# Substitutions in a minibinder against a YceI-like protein

The target was a bacterial lipid/polyisoprenoid-binding YceI-like domain-containing protein.

Target sequence: MLNTTTYFGTDGTLVLSDARDFDADAFALLLPQDGQVARVTNVTLALRMDLRPFHEMGARYPSELRAGNIAISGTVERAYINGALLRLMIGQYAIEPEAAGLPIPSFTMKLAVDNLAPAGEQGNSILTVYGVMFDSWQANLPEDDFMLERLTFAARRIQVDDKEIEG

Starting binder sequence: DDKSIEYVFYDEDGAYAVLIVEIKNGKLKAKLVYYSPDGEPLAVYYFYDEEEEEDNLSDEVKNLIKVFILLGAIYLKNQ

The predicted pose of the binder on its target:
Amino acid sequence: MLNTTTYFGTDGTLVLSDARDFDADAFALLLPQDGQVARVTNVTLALRMDLRPFHEMGARYPSELRAGNIAISGTVERAYINGALLRLMIGQYAIEPEAAGLPIPSFTMKLAVDNLAPAGEQGNSILTVYGVMFDSWQANLPEDDFMLERLTFAARRIQVDDKEIEG
Amino acid sequence: DDKSIEYVFYDEDGAYAVLIVEIKNGKLKAKLVYYSPDGEPLAVYYFYDEEEEEDNLSDEVKNLIKVFILLGAIYLKNQ
């Protein structure tokens, strides 16, 4: 395969990366009863990374490898309950950042991946995706199913934490 | 059953790196091999190997490669 990996189909949580005064009423509609900021399902994630050697002048062998361009994108889904996420994405924020110089809102997304523990060992890995910005919103009205909203996103950074809870 | 996937990262001038991700006896193993344009291995980096750590990769690069490894492992398990 080329320098791209993909991930399918777990739940995630969204946290607003800047606790700024955005549309707080719309954001409050995203919160579940358990106090998490927002839940999304069927998360897909694509990561593409270039690797580049760093050479000292005239060296044949690289002294280190560095990341070049990094592209992080994906999709999230949820059952459509209200327009809160759309309002955050395209309403005030899509207009305000251009007109007022305000930053575009971003989110942090956390994915718990319990299939990644080393064999015979304890634990889960947490994927944390920083700088998540949604760039499209779609609502599907399937003939046989409830309405679903699907969003695509781009992100700035991703990391994995292998820290596991010791018993 | 043993499963593997390979990712190829092209560099300028035709050099490239191959990340090999394996699930062997239920254990995750991975290595990254950097090749010259002629296909000669120039460096090898091991991940999720109990013994060795490479010194020449930054923590940022190691973490990004670990993301590839973990997502690759999920792909292999769900295959």
């Amino acid at each position: 395969m080329l320098n791209t990996t993909t991930y399918f189909g777990t739940d995630g949580t969204l946290v607003l990366s800047d606790a700024r005064d955005f549309d707080a009423d719309a954001f409050a509609l995203l919160l579940p009863q358990d106090g998490q900021v927002a839940r999304v399902t069927n998360v897909t994630l694509a990561l593409r990374m270039d690797l580049r050697p760093f050479h000292e002048m005239g060296a044949r062998y690289p002294s280190e490898l560095r990341a070049g361009n990094i592209a992080i994108s994906g999709t999230v889904e949820r059952a459509y309950i209200n327009g809160a996420l759309l309002r955050l994405m395209i309403g005030q924020y899509a207009i305000e950042p251009e007109a007022a110089g305000l930053p575009i809102p971003s989110f942090t997304m956390k994915l718990a991946v319990d299939n990644l523990a080393p064999a015979g060992e304890q634990g889960n890995s947490i994927l944390t995706v920083y700088g998540v910005m949604f760039d499209s919103w779609q609502a599907n009205l399937p003939e046989d199913d409830f309405m679903l909203e699907r969003l695509t996103f781009a992100a700035r950074r991703i990391q994995v934490d292998d820290k596991e809870i010791e018993g | 059953d043993d499963k593997s996937i390979e990712y190829v990262f092209y560099d300028e001038d035709g050099a490239y790196a191959v990340l090999i991700v394996e699930i062997k006896n239920g254990k995750l193993k991975a290595k990254l091999v950097y090749y010259s344009p002629d296909g000669e291995p120039l460096a090898v980096y091991y991940f999720y190997d109990e013994e060795e750590e490479e010194d020449n990769l930054s923590d940022e690069v190691k973490n990004l490669i670990k993301v590839f490894i973990l997502l690759g492992a999920i792909y292999l398990k769900n295959q």

All structures and binding outcomes were computed rather than measured.

## 1. Phe9Asn and Leu64Phe

In the prediction, the Phe9Asn/Leu64Phe mutant looked like a worse binder than the starting design, which remained the reference. On the binder's first strand, Phe9 had packed against target Asn3, Met49 and Leu51. Asparagine formed hydrogen bonds to the target backbone but lost Met49, possibly leaving that nonpolar side chain less covered. In the binder's helix, Phe64 kept leucine's contacts with target Met49 and Ile70.

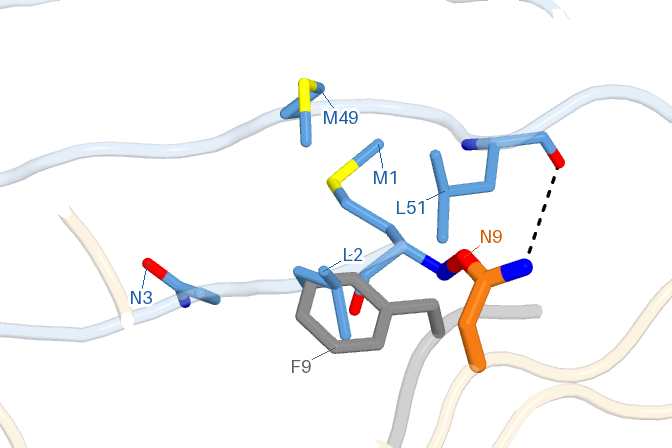
Phe9Asn is shown with the old side chain in gray, the new one in orange, and target Met1, Asn3, Met49 and Leu51 in blue. These views use one predicted model apiece and draw its polar contacts as dashes; the text follows the consensus of the predictions, so the two can differ.

## 2. Leu32Asn and Leu70Ala

The Leu32Asn/Leu70Ala mutant was predicted to bind less tightly than the reference. Binder position 32, on the third strand, lost target Leu51, while helix position 70 lost target Leu116 and only grazed Val113 and Val160. The binder also shifted, plausibly because two hydrophobic supports had gone.

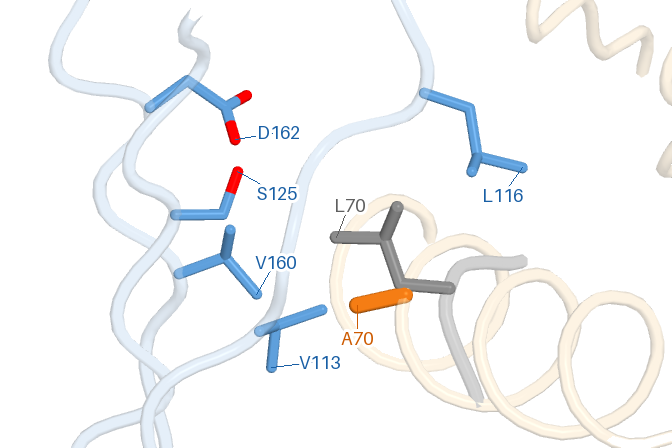
Leu70Ala is shown with target Val113, Leu116 and Val160.

## 3. Asp11Asn and Leu70Met

Against the reference, predicted binding of Asp11Asn/Leu70Met was weaker. Binder Asn11 stayed against target Pro53, while the flexible Met70 traded target Leu116 for Val160. As in both earlier mutants, the binder's first strand lost contacts with target Met1, so that loss pointed to no particular substitution.

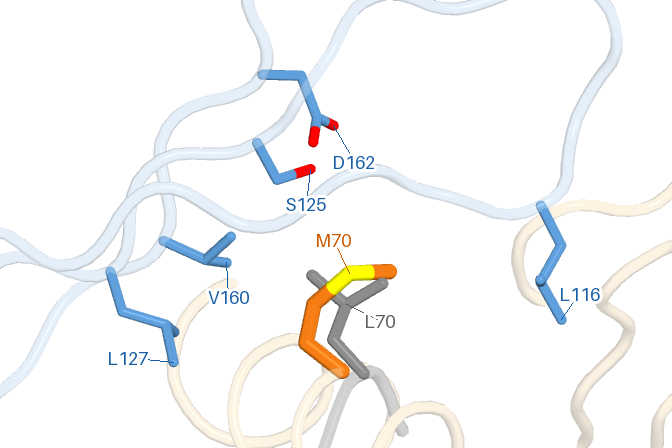
Leu70Met is shown with target Leu116, Leu127 and Val160.

## 4. Asp13Glu and Asp55Ile

Asp13Glu/Asp55Ile was computed to be beneficial and became the reference. Neither of these binder loop aspartates had made a lasting contact, and Glu13 made none either. Binder Ile55, however, rested against target Glu64 and Leu65. Replacing a carboxylate near a glutamate with a nonpolar group probably helped, although this substitution was not tested alone.

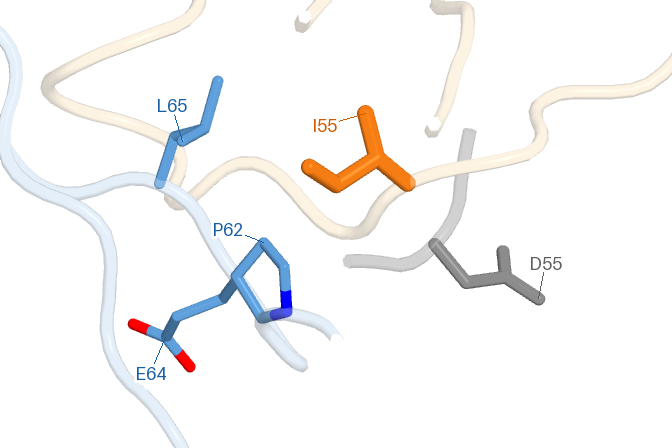
Asp55Ile is shown with target Pro62, Glu64 and Leu65, with the old binder overlaid on the new pose.

## 5. Tyr7Ile and Val61Leu

The prediction for Tyr7Ile/Val61Leu was reduced binding. On the binder's first strand, Tyr7 had touched target Met1, Thr4 and Thr5 and hydrogen-bonded to Thr5. Isoleucine, lacking both ring and hydroxyl, retained only Thr4. In the binder's helix, Leu61 added target Leu65, apparently too little to compensate.

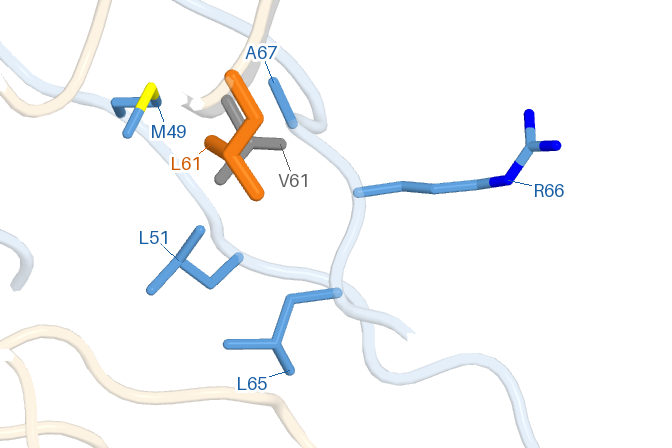
Val61Leu is shown with target Leu51, Leu65, Arg66 and Ala67.

## 6. Tyr7Arg and Ala17Leu

In the model, Tyr7Arg/Ala17Leu behaved as a severely compromised binder relative to the reference. Binder Arg7 only brushed target Thr4 and Thr5, suggesting that a flexible, charged chain could not stand in for the ring. On the binder's second strand, Leu17 met target Leu51, which alanine had scarcely reached.

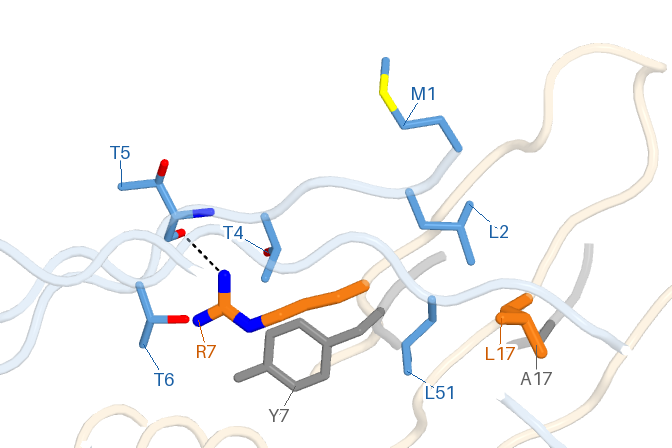
Tyr7Arg and Ala17Leu are shown with target Met1, Thr4, Thr5 and Leu51.

## 7. Tyr7Ile and Ile74Val

The modelled Tyr7Ile/Ile74Val mutant looked like a far worse binder than the reference. Binder Ile7 again lacked the hydrogen bond to target Thr5 and made only glancing contacts. In the binder's helix, the shorter Val74 touched target Phe8 instead of Val113. Loosening strand and helix together may explain the size of the drop.

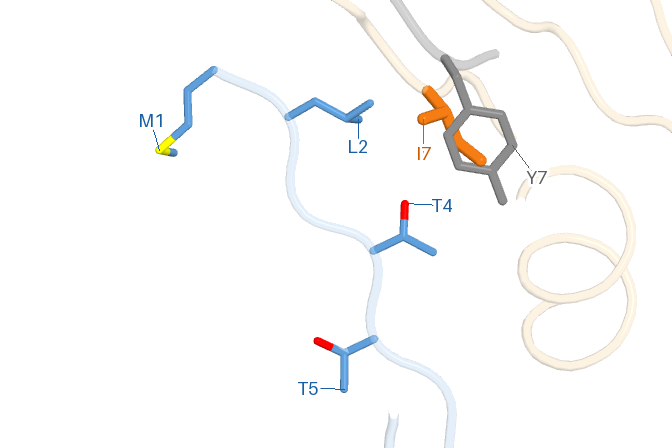
Tyr7Ile is shown with target Met1, Leu2, Thr4 and Thr5.

## 8. Phe9Leu and Val61Phe

The Phe9Leu/Val61Phe complex was predicted to be much less tight than that of the reference. Binder Leu9 kept target Asn3 but lost Met49 and Leu51, and nearby binder Tyr7 lost its hydrogen bond. Binder Phe61 gained target Leu65 and gave up Ala67. Position 9 may have needed the ring's reach, though crowding at position 61 was also possible.

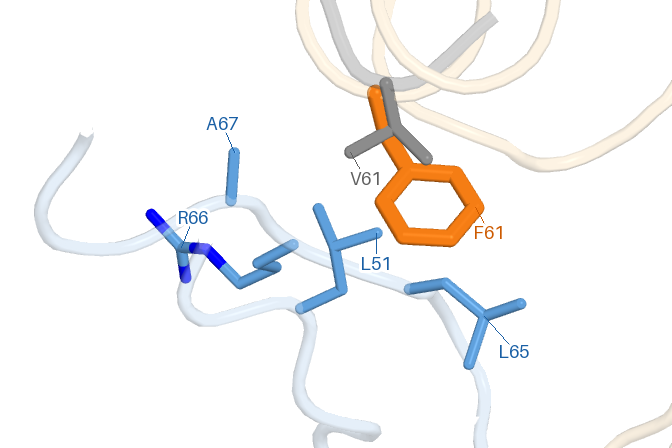
Val61Phe is shown with target Leu51, Leu65, Arg66 and Ala67.

## 9. Asn56His and Val61Asp

Compared with the reference, Asn56His/Val61Asp gave far weaker predicted binding. Binder loop residue Asn56 had shared a backbone hydrogen bond with target Leu65, and Val61 had lain against target Leu51, Arg66 and Ala67. The mutant could not be placed reliably, so its contacts were unknown. The cost of burying a charge beside target Leu51 was one plausible cause.

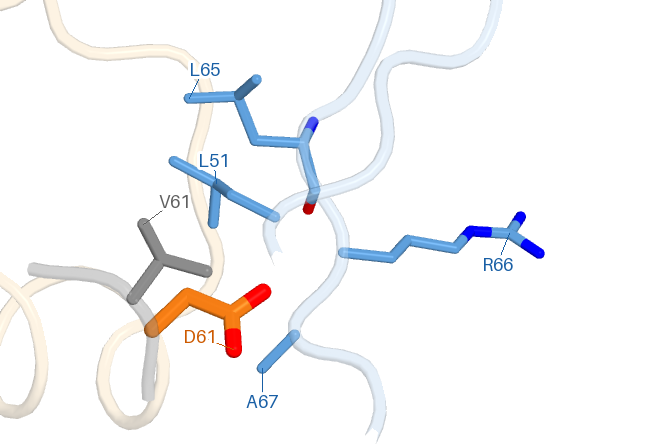
Val61Asp is shown with target Leu51, Leu65, Arg66 and Ala67.

## 10. Asp11Gly and Asn63His

The computed verdict on Asp11Gly/Asn63His was strongly detrimental. Binder Gly11 hardly touched target Pro53, and glycine's flexibility may have loosened the first strand. In the binder's helix, Asn63 had hydrogen-bonded to the backbone of target Ile158 and Val160, whereas the bulkier histidine bonded only to Val160.

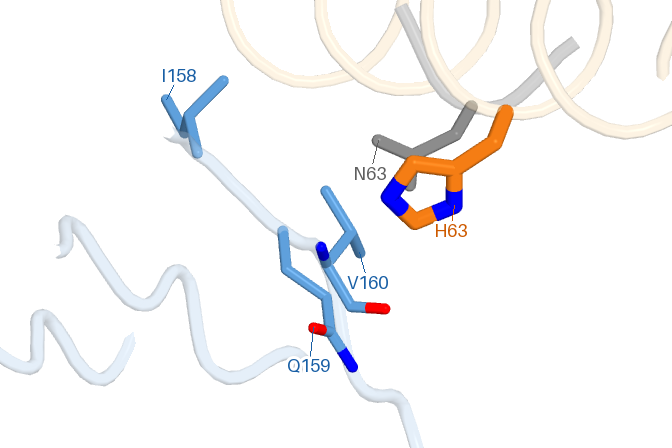
Asn63His is shown with target Ile158, Gln159 and Val160.

## 11. Asn56Lys and Val61Leu

Asn56Lys/Val61Leu was predicted to enhance binding and became the reference. Binder Lys56 kept the backbone hydrogen bond with target Leu65 and added another with Ser63. The longer Leu61 gave up target Ala67 but reached the hydrophobic Met49 and Leu65. Elsewhere, binder Tyr10 gained a backbone bond with target Leu51, and binder Glu13 a hydrogen bond to target His55.

Val61Leu had also appeared in the weaker mutant 5, suggesting that either Tyr7Ile masked its benefit there or Asn56Lys supplied much of the gain here.

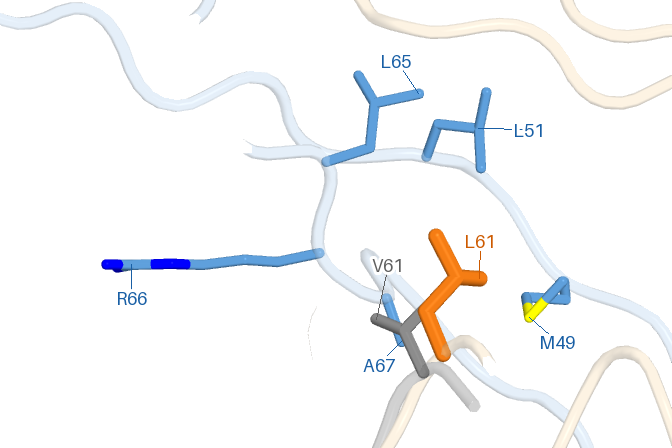
Val61Leu is shown with target Met49, Leu51, Leu65 and Arg66.

## 12. Tyr7Ile and Asp11Glu

Tyr7Ile/Asp11Glu behaved in the model as a poorer binder than the new reference. Binder Glu11 preserved aspartate's contacts with target Leu51 and Pro53. Binder Ile7 lost target Leu2, Thr4 and the hydrogen bond to Thr5, making removal of the tyrosine the likelier cause.

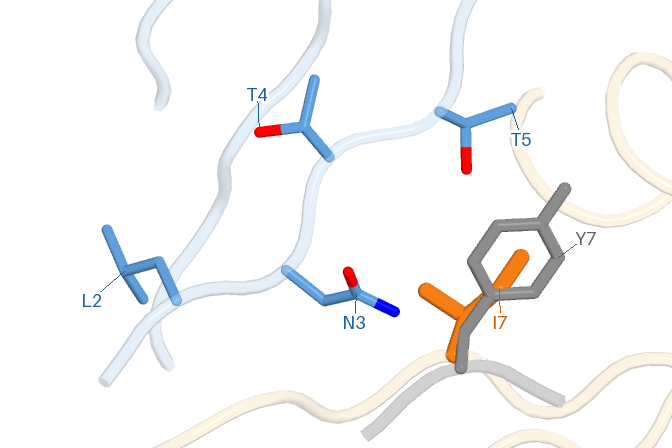
Tyr7Ile is shown with target Leu2, Asn3, Thr4 and Thr5.

## 13. Leu42Gly and Glu60His

By prediction, Leu42Gly/Glu60His looked like a much worse binder than the reference. Leu42, on the binder's fourth strand, had rested on target Tyr61, and helix residue Glu60 on target Ala67. No dependable arrangement of the mutant complex emerged. Glycine may have both removed packing and destabilized the sheet, but an effect of the histidine could not be excluded.

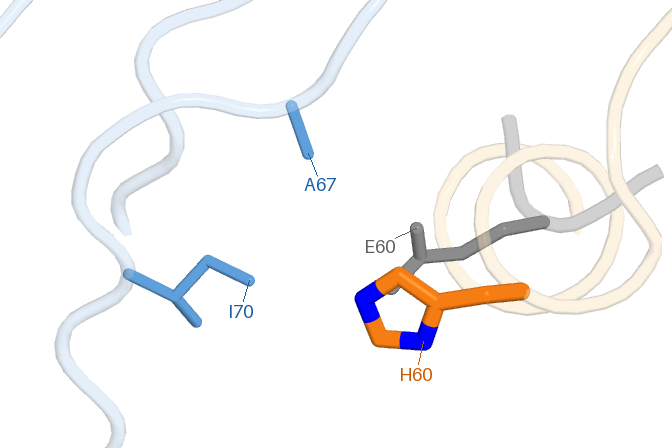
Glu60His is shown with target Ala67 and Ile70.

## 14. Glu13Phe and Ala17Ile

The Glu13Phe/Ala17Ile mutant was computed to bind less tightly than the reference. Binder Phe13 stayed against target Pro53 but could not reproduce glutamate's hydrogen bond to His55. Binder Ile17 reached target Leu51 while binder Tyr34 lost it, so the added bulk may simply have displaced an existing contact.

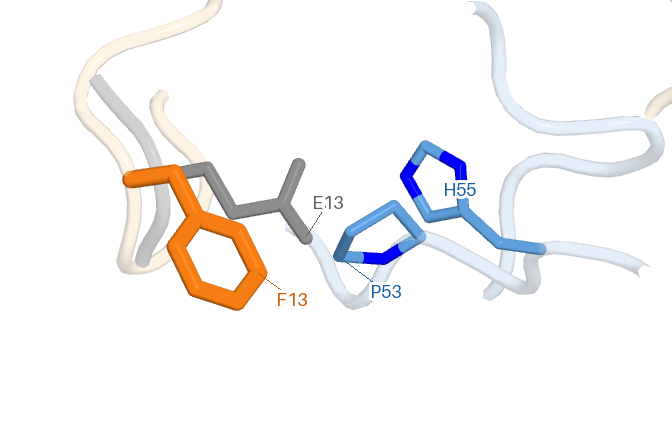
Glu13Phe is shown with target Pro53 and His55.

## 15. Tyr34Ile and Phe68Val

Relative to the reference, modelled binding of Tyr34Ile/Phe68Val was far weaker. Tyr34, on the binder's third strand, had spanned target Leu51, Pro62 and Leu65, of which isoleucine kept only Leu65. In the binder's helix, Phe68 had bridged target Thr4, Thr5, Leu47 and Met49, a surface that valine only skimmed. The binder shifted, probably because the smaller side chains could not fill the space left by the rings.

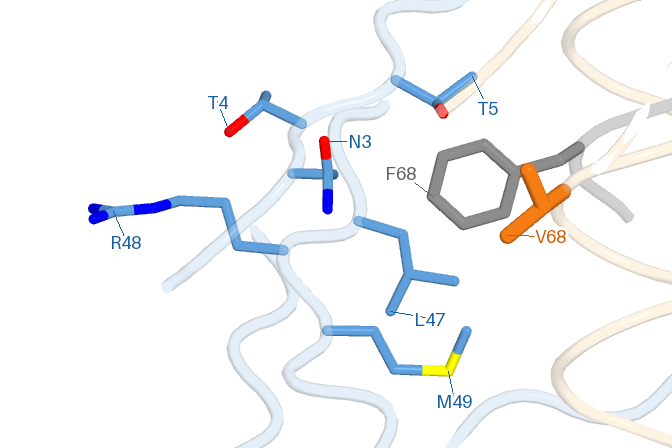
Phe68Val is shown with target Thr4, Thr5, Leu47 and Met49.

## 16. Ile55Ser and Phe68Asp

Ile55Ser/Phe68Asp was computed to be highly detrimental. Binder Ser55 lost target Pro62, Glu64 and Leu65, and neighboring Lys56 lost its backbone bond with target Ser63. Binder Asp68 retained only target Thr4. Both substitutions put small polar groups against partly hydrophobic surfaces, which likely accounted for the loss.

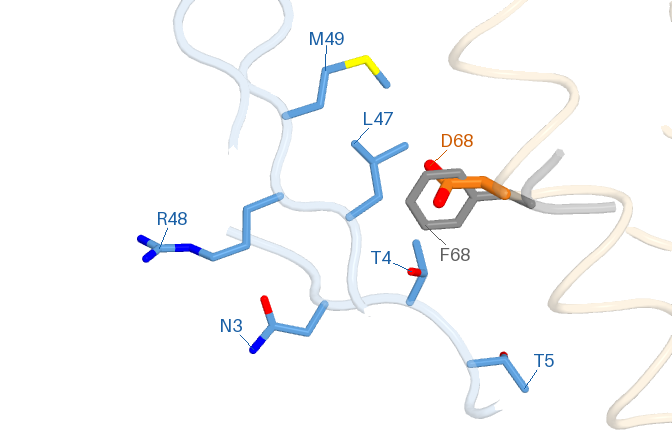
Phe68Asp is shown with target Thr4, Thr5, Leu47 and Met49.

## Final design and target preferences

The best design was mutant 11, which carried Asp13Glu, Asp55Ile, Asn56Lys and Val61Leu and was predicted to bind far better than the starting design.

Final binder sequence: DDKSIEYVFYDEEGAYAVLIVEIKNGKLKAKLVYYSPDGEPLAVYYFYDEEEEEIKLSDELKNLIKVFILLGAIYLKNQ

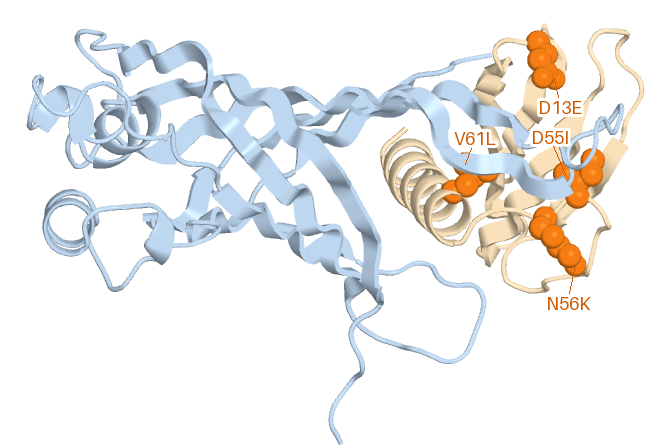
The final complex is shown with the target in pale blue, the binder in pale orange, and the side chains that differ from the start as orange spheres.

The predictions favored a binder that paired its backbone with the target's at two places: the first strand with target Leu2 and Leu51, and the loop around position 56 with target Ser63 and Leu65. They also favored aromatic side chains at binder positions 7, 9, 34 and 68, with Tyr7 hydrogen-bonded to target Thr5 and the other three covering target Leu47, Met49, Leu51 and Leu65 between them.

Aliphatic residues suited binder positions 42, 55 and 61, as well as the helix face formed by Leu64, Val67, Leu70, Leu71 and Ile74, although positions 67 and 71 were never varied. Polar side chains fitted where they had partners, as binder Glu13 did in target His55 and binder Asn63 in the backbone of target Val160.

The predictions disfavored replacing the four aromatics, placing aspartate at binder position 61 or 68, introducing glycine into the strands, and enlarging binder Ala17. Because every mutant carried two substitutions, these preferences for single positions remained inferences.